# Reshaping a minibinder against methylthioribose kinase

The starting design is a 71-residue minibinder that rests two helices against a largely helical surface of methylthioribose kinase from Sporomusa acidovorans.

Target, possibly a single domain: MAKTPGFKEWYLSSIMADTAAYAGTELIRRTVGMAQVKDVTTIADEDKRAFAERVNILCAKDYIMNRTAFLKGEDFVAAVKAASAKA

Starting binder: MAEDESIDDSIEELLEDLLEQATEWLNGAEEEDEDGSSDDVKLVLRTILRTLIEAFAFIPSKRRERYAFSS

Computed backbone of the complex, before any changes:
Amino acid sequence: MAKTPGFKEWYLSSIMADTAAYAGTELIRRTVGMAQVKDVTTIADEDKRAFAERVNILCAKDYIMNRTAFLKGEDFVAAVKAASAKA
Amino acid sequence: MAEDESIDDSIEELLEDLLEQATEWLNGAEEEDEDGSSDDVKLVLRTILRTLIEAFAFIPSKRRERYAFSS
């Protein structure tokens, strides 16, 4: 019984952290690796492509390095906004 | 079964929150910047959102399988 309320919240937070880490890893692979996405590779303008790549990498770093802080969907979106502002 | 369903419901709520926040941001960016630069941001966000949706589907399923094996 001691596990029910605290365990569920702890378990969900661990899933969210794993999700953030996985998403960050996939963003890196999709930017520079074999799983590149059409949306990034079809940006012909060199400056626009570099911007998109910088945003992806900054966001991925945040997701991986700070994964335990990603508890809600808004946390993920806030990281994209922050990465966009820095790129 | 009921515990699994409750966890799935909680994960679905988190995913819905993500989609709502992302949609709201995309709509706001479109209104604030009609230049070409908002199109670049939307494209990046679409890529990131797709990746997040896939992660949200993959990790909970993988974690449930792991716990089933450990019990």

The binder's first helix runs from target Lys8 toward Val77 and Lys81. Its second lies along target Tyr22, Leu27 and Val55, with salt bridges to Asp18, Arg30 and Asp39.

Nothing here is measured: structures and outcomes are all computer predictions. Each design is compared with the parent sequence, the best so far. Replaced residues are always the binder's, and the residues they touch are the target's.

## Design 1

Q: Glutamine 21 to phenylalanine, threonine 47 to serine and leucine 52 to arginine. Gln21 touches target Glu74 and Val77, Thr47 touches Val37, and Leu52 meets Tyr63 and Phe76. Is predicted binding weaker or stronger?

A: Weaker, with no reliable placement of the binder. Putting arginine's charge against an aromatic patch is a plausible cause, though not an isolated one.

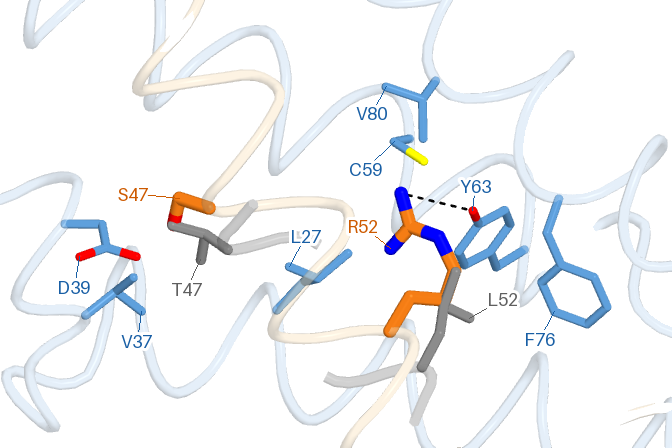
Leucine 52 to arginine and threonine 47 to serine near target Val37, Tyr63 and Phe76, with old side chains gray, new ones orange and target residues blue. In every panel, a dashed line is a polar contact in that particular model; the text follows the consensus of the predictions, so the two can differ.

## Design 2

Q: Glutamate 3 to phenylalanine replaces a residue with no lasting target contact. What is the expected affinity change?

A: An increase. Phe3 lies against target Phe7, Lys8 and Tyr11, probably covering greasy surface that glutamate leaves unused. This becomes the parent sequence.

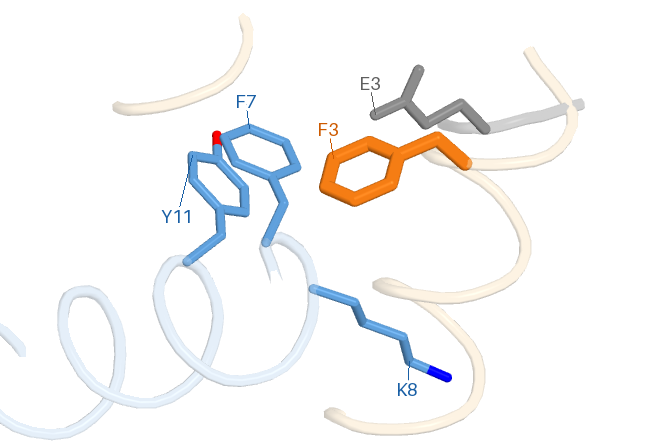
Glutamate 3 to phenylalanine beside target Phe7, Lys8 and Tyr11.

## Design 3

Q: Phenylalanine 3 to glutamine, leucine 43 to methionine and valine 44 to tryptophan. Phe3 covers target Phe7, Lys8 and Tyr11, Leu43 is now free, and Val44 meets Phe51, Ala52 and Val55. Claim: this is a better predicted binder. Agree or disagree?

A: Disagree; it is predicted to bind worse. Neither Gln3 nor Met43 holds a contact, and Trp44 trades target Phe51 and Val55 for Asn56. Lost hydrophobic packing is the likely cost.

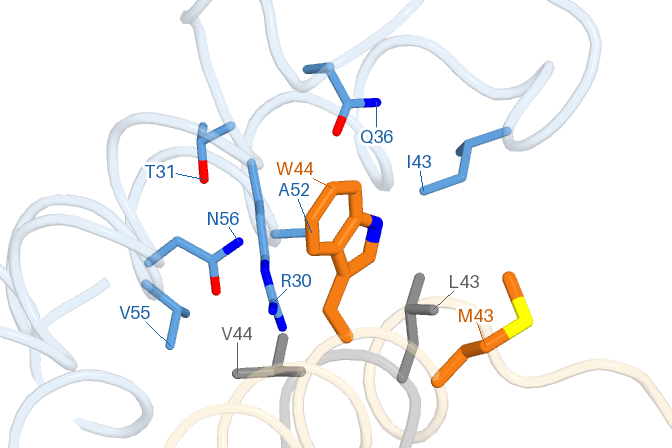
Valine 44 to tryptophan and leucine 43 to methionine near target Ile43, Ala52, Val55 and Asn56.

## Design 4

Q: Aspartate 17 to lysine, threonine 47 to tyrosine and tyrosine 67 to valine. Asp17 hydrogen-bonds to the target backbone at Gly73 and Glu74, despite the latter's like charge. Thr47 grazes Asn56, and Tyr67 grazes Tyr11. Do these replacements hurt predicted binding?

A: Yes. Tyr47 gains backbone hydrogen bonds at target Asp39 and Val40, but Lys17 and Val67 disengage. Aspartate's hydrogen bonds may matter more than the repulsion.

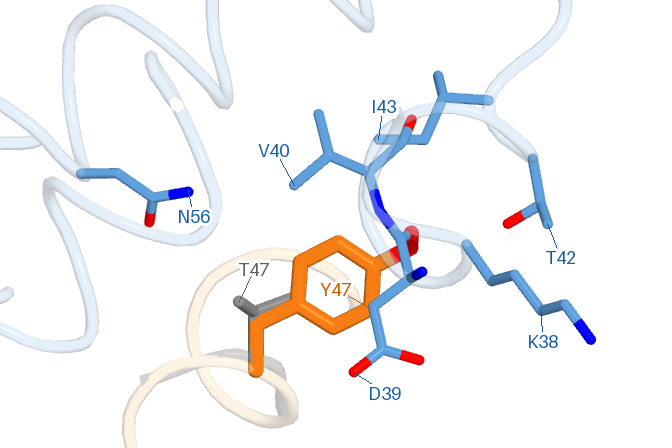
Threonine 47 to tyrosine near target Asp39, Val40 and Asn56.

## Design 5

Q: Tryptophan 25 to phenylalanine, valine 44 to isoleucine and leucine 45 to tyrosine. Trp25 rests on target Val80 and Lys81, Val44 on Phe51, Ala52 and Val55, and Leu45 on nothing consistently. How does this look for binding?

A: Promising: predicted binding improves. Phe25 adds target Val77, Ile44 swaps Val55 for Lys48, and Tyr45 reaches Val80 while hydrogen-bonding to Ser84. Fuller coverage of that helix may explain the gain. All three carry forward.

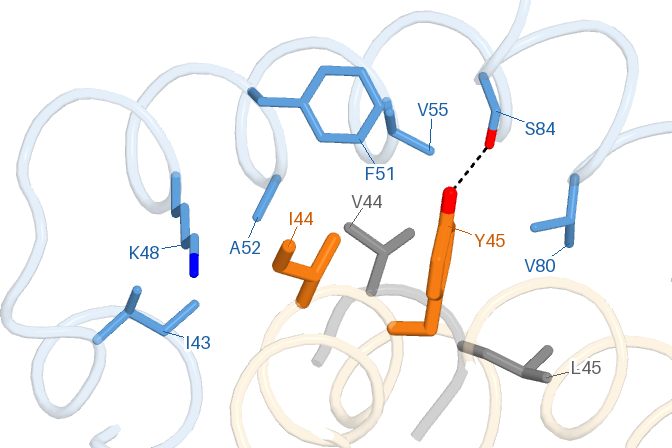
Valine 44 to isoleucine and leucine 45 to tyrosine near target Lys48, Phe51, Val80 and Ser84.

## Design 6

Q: Isoleucine 7 to lysine, arginine 46 to lysine and threonine 51 to asparagine. Ile7 touches target Lys8, Tyr11 and Leu12, Arg46 pairs with Asp39, and Thr51 touches Ala23 and hydrogen-bonds to Arg30. True or false: the variant is predicted to bind less tightly.

A: True, by a wide margin. Both lysines lose contact, and Asn51 leaves target Arg30 for Leu27 and the Ala23 backbone. Weakening three anchors together probably explains the drop.

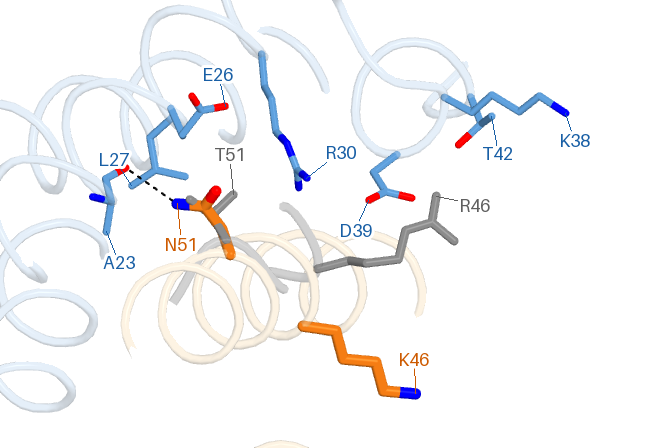
Threonine 51 to asparagine and arginine 46 to lysine near target Ala23, Leu27, Arg30 and Asp39.

## Design 7

Q: Isoleucine 48 to valine, phenylalanine 56 to alanine and serine 71 to glutamine. Ile48 sits among target Leu27, Val55, Asn56, Cys59 and Val80, Phe56 meets Met16, Thr19 and Phe76, and Ser71 is free. Weaker or stronger in the prediction?

A: Stronger, and all three are kept. Val48 retains target Leu27, Cys59 and Val80, Ala56 only brushes Thr19, and Gln71 stays free. These losses do not explain the gain, but less bulk may seat the helix better: binder Thr47 now meets Asn56, and binder Arg63 makes a backbone hydrogen bond with Tyr11.

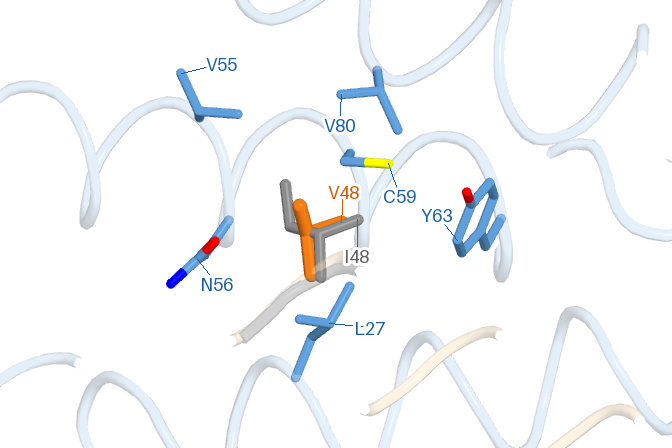
Isoleucine 48 to valine among target Leu27, Val55, Cys59 and Val80.

## Design 8

Q: Isoleucine 7 to tryptophan, isoleucine 44 to valine and threonine 51 to asparagine. Ile7 touches target Lys8, Tyr11 and Leu12, and Ile44 touches Lys48, Phe51 and Ala52. Thr51 contacts Ala23, Glu26, Leu27 and Arg30. What affinity change is expected?

A: A large decrease. Trp7 exchanges target Leu12 for Phe7, and Val44 meets only Ala52 and Val55. Asn51 keeps Leu27 and the Arg30 hydrogen bond but otherwise packs less. Two steep falls with Asn51 suggest that threonine's compact, branched shape matters.

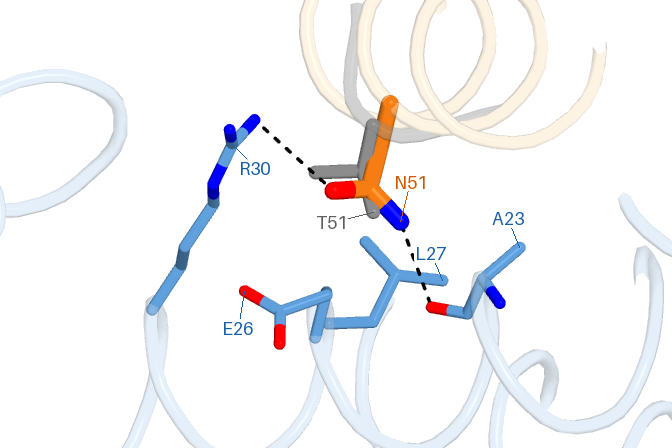
Threonine 51 to asparagine beside target Ala23, Glu26, Leu27 and Arg30.

## Design 9

Q: Glutamine 21 to tyrosine, threonine 47 to tryptophan and isoleucine 59 to tyrosine. Gln21 touches target Gly73, Glu74 and Val77, Thr47 touches Val40 and Asn56, and Ile59 touches Asp18, Thr19 and Tyr22. Claim: predicted binding beats the parent sequence. Agree or disagree?

A: Disagree; it is predicted to be far worse, and the binder's position becomes uncertain. Three added rings may overcrowd the interface.

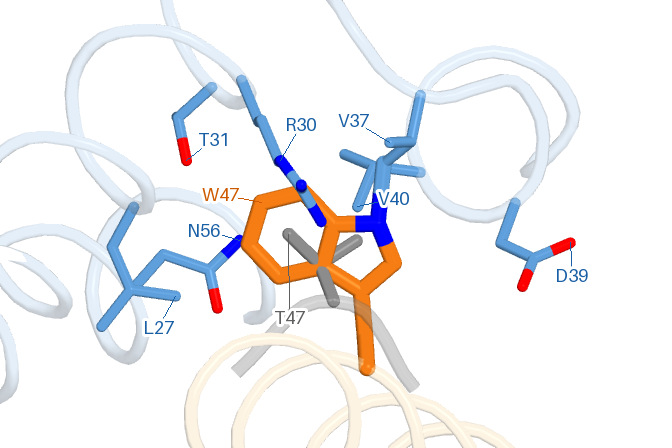
Threonine 47 to tryptophan near target Arg30, Val40 and Asn56.

## Design 10

Q: Serine 10 to glutamate, glutamine 21 to glutamate and phenylalanine 25 to leucine. Ser10 hydrogen-bonds to target Lys8 and touches Leu12, Gln21 adjoins Glu74, and Phe25 covers Val77, Val80 and Lys81. Does this hurt predicted binding?

A: Yes, badly. Glu10 gains a salt bridge to target Lys8 and Leu25 keeps the same partners, but Glu21 sets negative charge beside Glu74. Repulsion may contribute, as may loosening of the binder's second helix, where Val48 loses target Cys59.

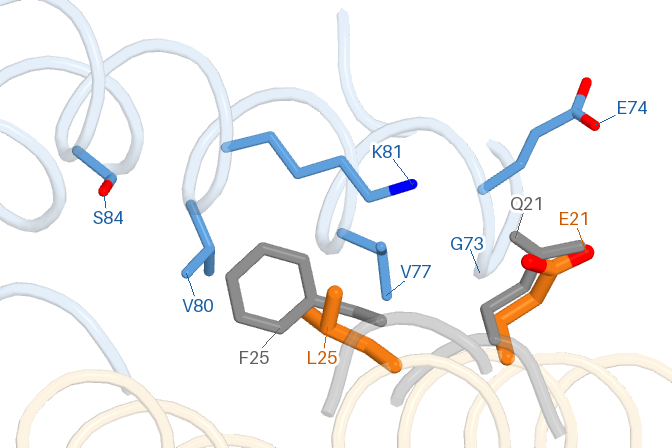
Phenylalanine 25 to leucine and glutamine 21 to glutamate near target Glu74, Val77, Val80 and Lys81.

## Design 11

Q: Phenylalanine 3 to valine, threonine 47 to isoleucine and arginine 63 to tryptophan. Phe3 touches target Phe7 and Lys8, and Thr47 touches Val40 and Asn56. Arg63 pairs with Asp18, hydrogen-bonds to Tyr11 and Ser14, and touches Ile15. How does binding look?

A: Poor; predicted binding deteriorates. Val3 loses contact, and Ile47 shifts toward target Val37 and Asp39. Trp63 packs broadly, reaching Trp10, but only hydrogen-bonds to Asp18. The extra surface apparently cannot offset the lost salt bridge and other changes.

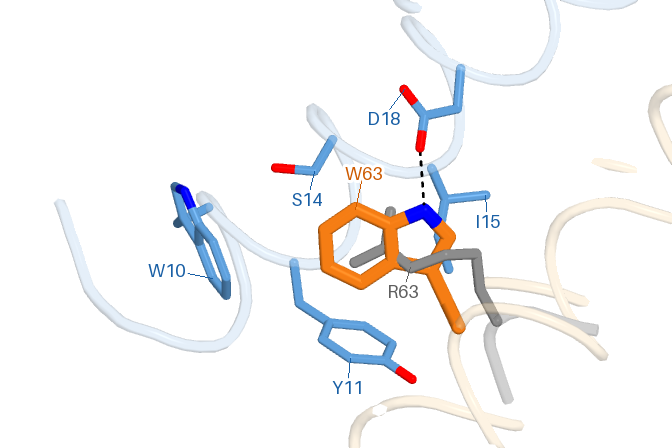
Arginine 63 to tryptophan beside target Trp10, Tyr11, Ser14, Ile15 and Asp18.

## Design 12

Q: Leucine 18 to methionine, isoleucine 59 to valine and tyrosine 67 to phenylalanine. Leu18 meets target Gly73 and Phe76, Ile59 meets Asp18, Thr19 and Tyr22, and Tyr67 skims Tyr11. True or false: predicted binding is less tight.

A: False; it is predicted to be tighter. Met18 keeps target Phe76, Val59 keeps its partners, and Phe67 settles against Phe7 and Tyr11. That aromatic packing is a plausible source of the gain. All three enter the parent sequence.

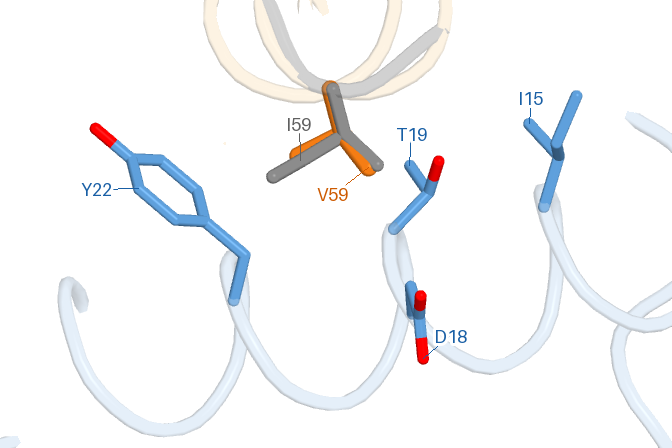
Isoleucine 59 to valine near target Asp18, Thr19 and Tyr22.

## Design 13

Q: Phenylalanine 25 to glutamine, threonine 51 to glutamate and phenylalanine 58 to methionine. Phe25 covers target Val77, Val80 and Lys81, and Phe58 touches Tyr22. Thr51 meets Ala23 and Leu27 and hydrogen-bonds to Arg30. Is modelled binding weaker or stronger?

A: Weaker. Gln25 loses target Val80 and Lys81, while Met58 keeps Tyr22. Glu51 forms a salt bridge with Arg30 but lies close to Glu26, whose like charge probably offsets the benefit.

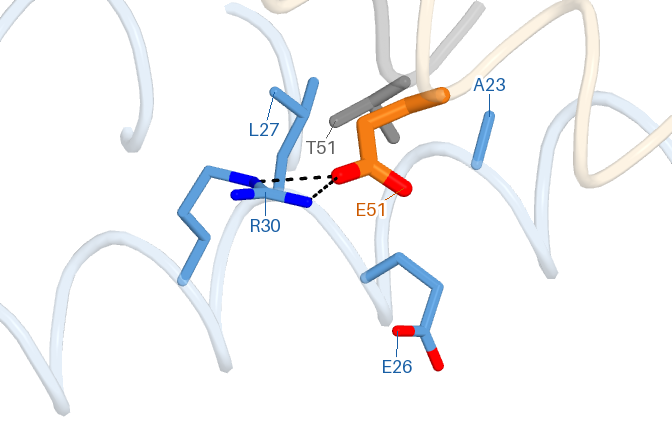
Threonine 51 to glutamate near target Glu26, Leu27 and Arg30.

## Design 14

Q: Leucine 43 to phenylalanine, arginine 50 to tryptophan and leucine 52 to methionine. Leu43 touches target Ile43, Arg50 pairs with Asp39 despite nearby Arg30, and Leu52 meets Tyr63 and Phe76. What is the expected affinity change?

A: A decrease. Phe43 keeps its partner, Trp50 makes no lasting contact, and Met52 trades target Tyr63 for Val77. The missing salt bridge is a likely contributor.

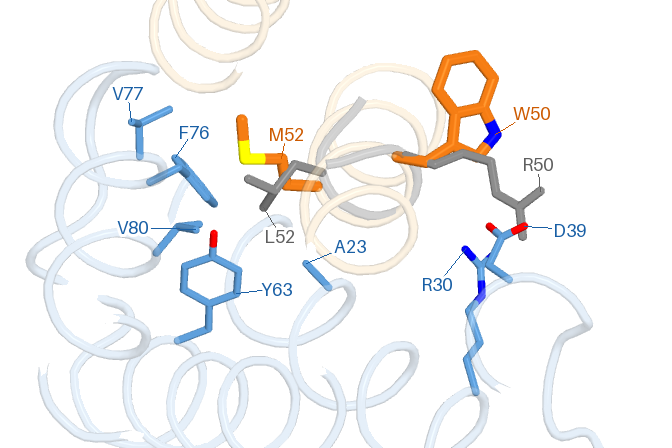
Leucine 52 to methionine and arginine 50 to tryptophan near target Arg30, Asp39, Tyr63 and Phe76.

## Design 15

Q: Isoleucine 7 to tryptophan, isoleucine 44 to glutamate and tyrosine 45 to leucine. Ile7 meets target Lys8, Tyr11 and Leu12, Ile44 meets Lys48, Phe51 and Ala52, and Tyr45 engages Val80 and Ser84. Claim: this is the better predicted binder. Agree or disagree?

A: Disagree; predicted binding is much worse, with no dependable docked arrangement. Glu44 would put charge on a mostly greasy patch, Leu45 cannot supply tyrosine's hydrogen bond, and Trp7 may be too bulky.

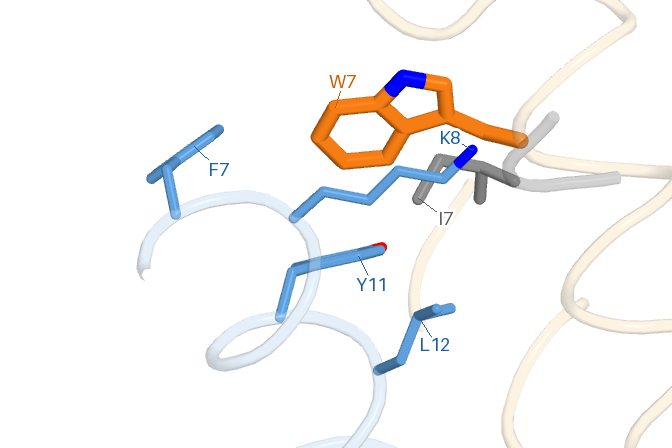
Isoleucine 7 to tryptophan near target Phe7, Lys8, Tyr11 and Leu12.

## Design 16

Q: Alanine 2 to threonine, phenylalanine 3 to methionine and lysine 62 to arginine. Only Phe3 has steady partners, target Phe7 and Lys8. Do these replacements hurt predicted binding?

A: No, they help, and all are kept. Met3 touches only target Lys8, while Thr2 and Arg62 remain free, so the contacts leave the gain unexplained.

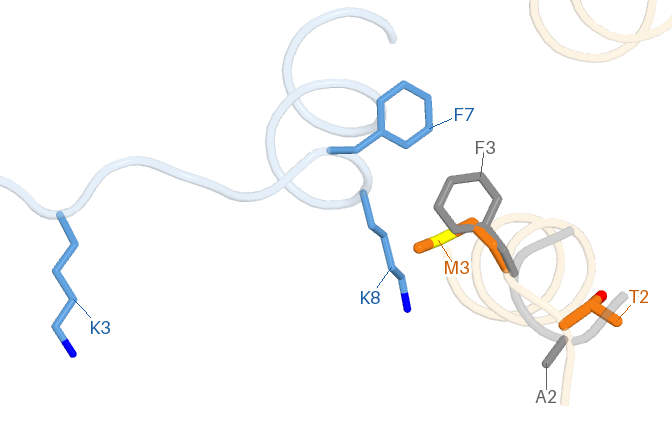
Phenylalanine 3 to methionine and alanine 2 to threonine near target Lys3, Phe7 and Lys8.

## What this target wants

Design 16 is the best overall, with a confidently modelled interface and far better predicted binding than the start.

Final binder: MTMDESIDDSIEELLEDMLEQATEFLNGAEEEDEDGSSDDVKLIYRTVLRTLIEAAAFVPSRRRERFAFSQ

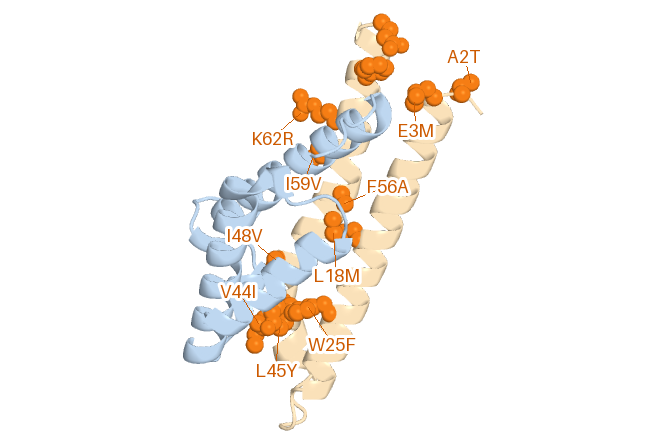
The final complex, with target pale blue, binder pale orange and side chains that differ from the start as orange spheres.

The predictions favor hydrophobic coverage at both ends of the interface. Binder Ile7, Phe67 and methionine or phenylalanine at position 3 cover the target's Phe7, Lys8 and Tyr11. Binder Phe25 and Tyr45 cover target Val80, and Ile44 meets target Phe51.

In between, they favor modest side chains: binder Thr47, Val48, Thr51, Leu52, Ala56 and Val59. The preferred polar anchors are binder Asp17 on the target's Gly73 backbone, Thr51 on Arg30, Arg46 and Arg50 on Asp39, and Arg63 on Asp18.

They disfavor rings at binder positions 21 and 47, tryptophan or charge at 7 and 44, arginine at 52, asparagine at 51, and acids beside target Glu26 or Glu74 at 51 or 21. Only glutamate 3 to phenylalanine is tested alone, so the other preferences are inferences from grouped replacements.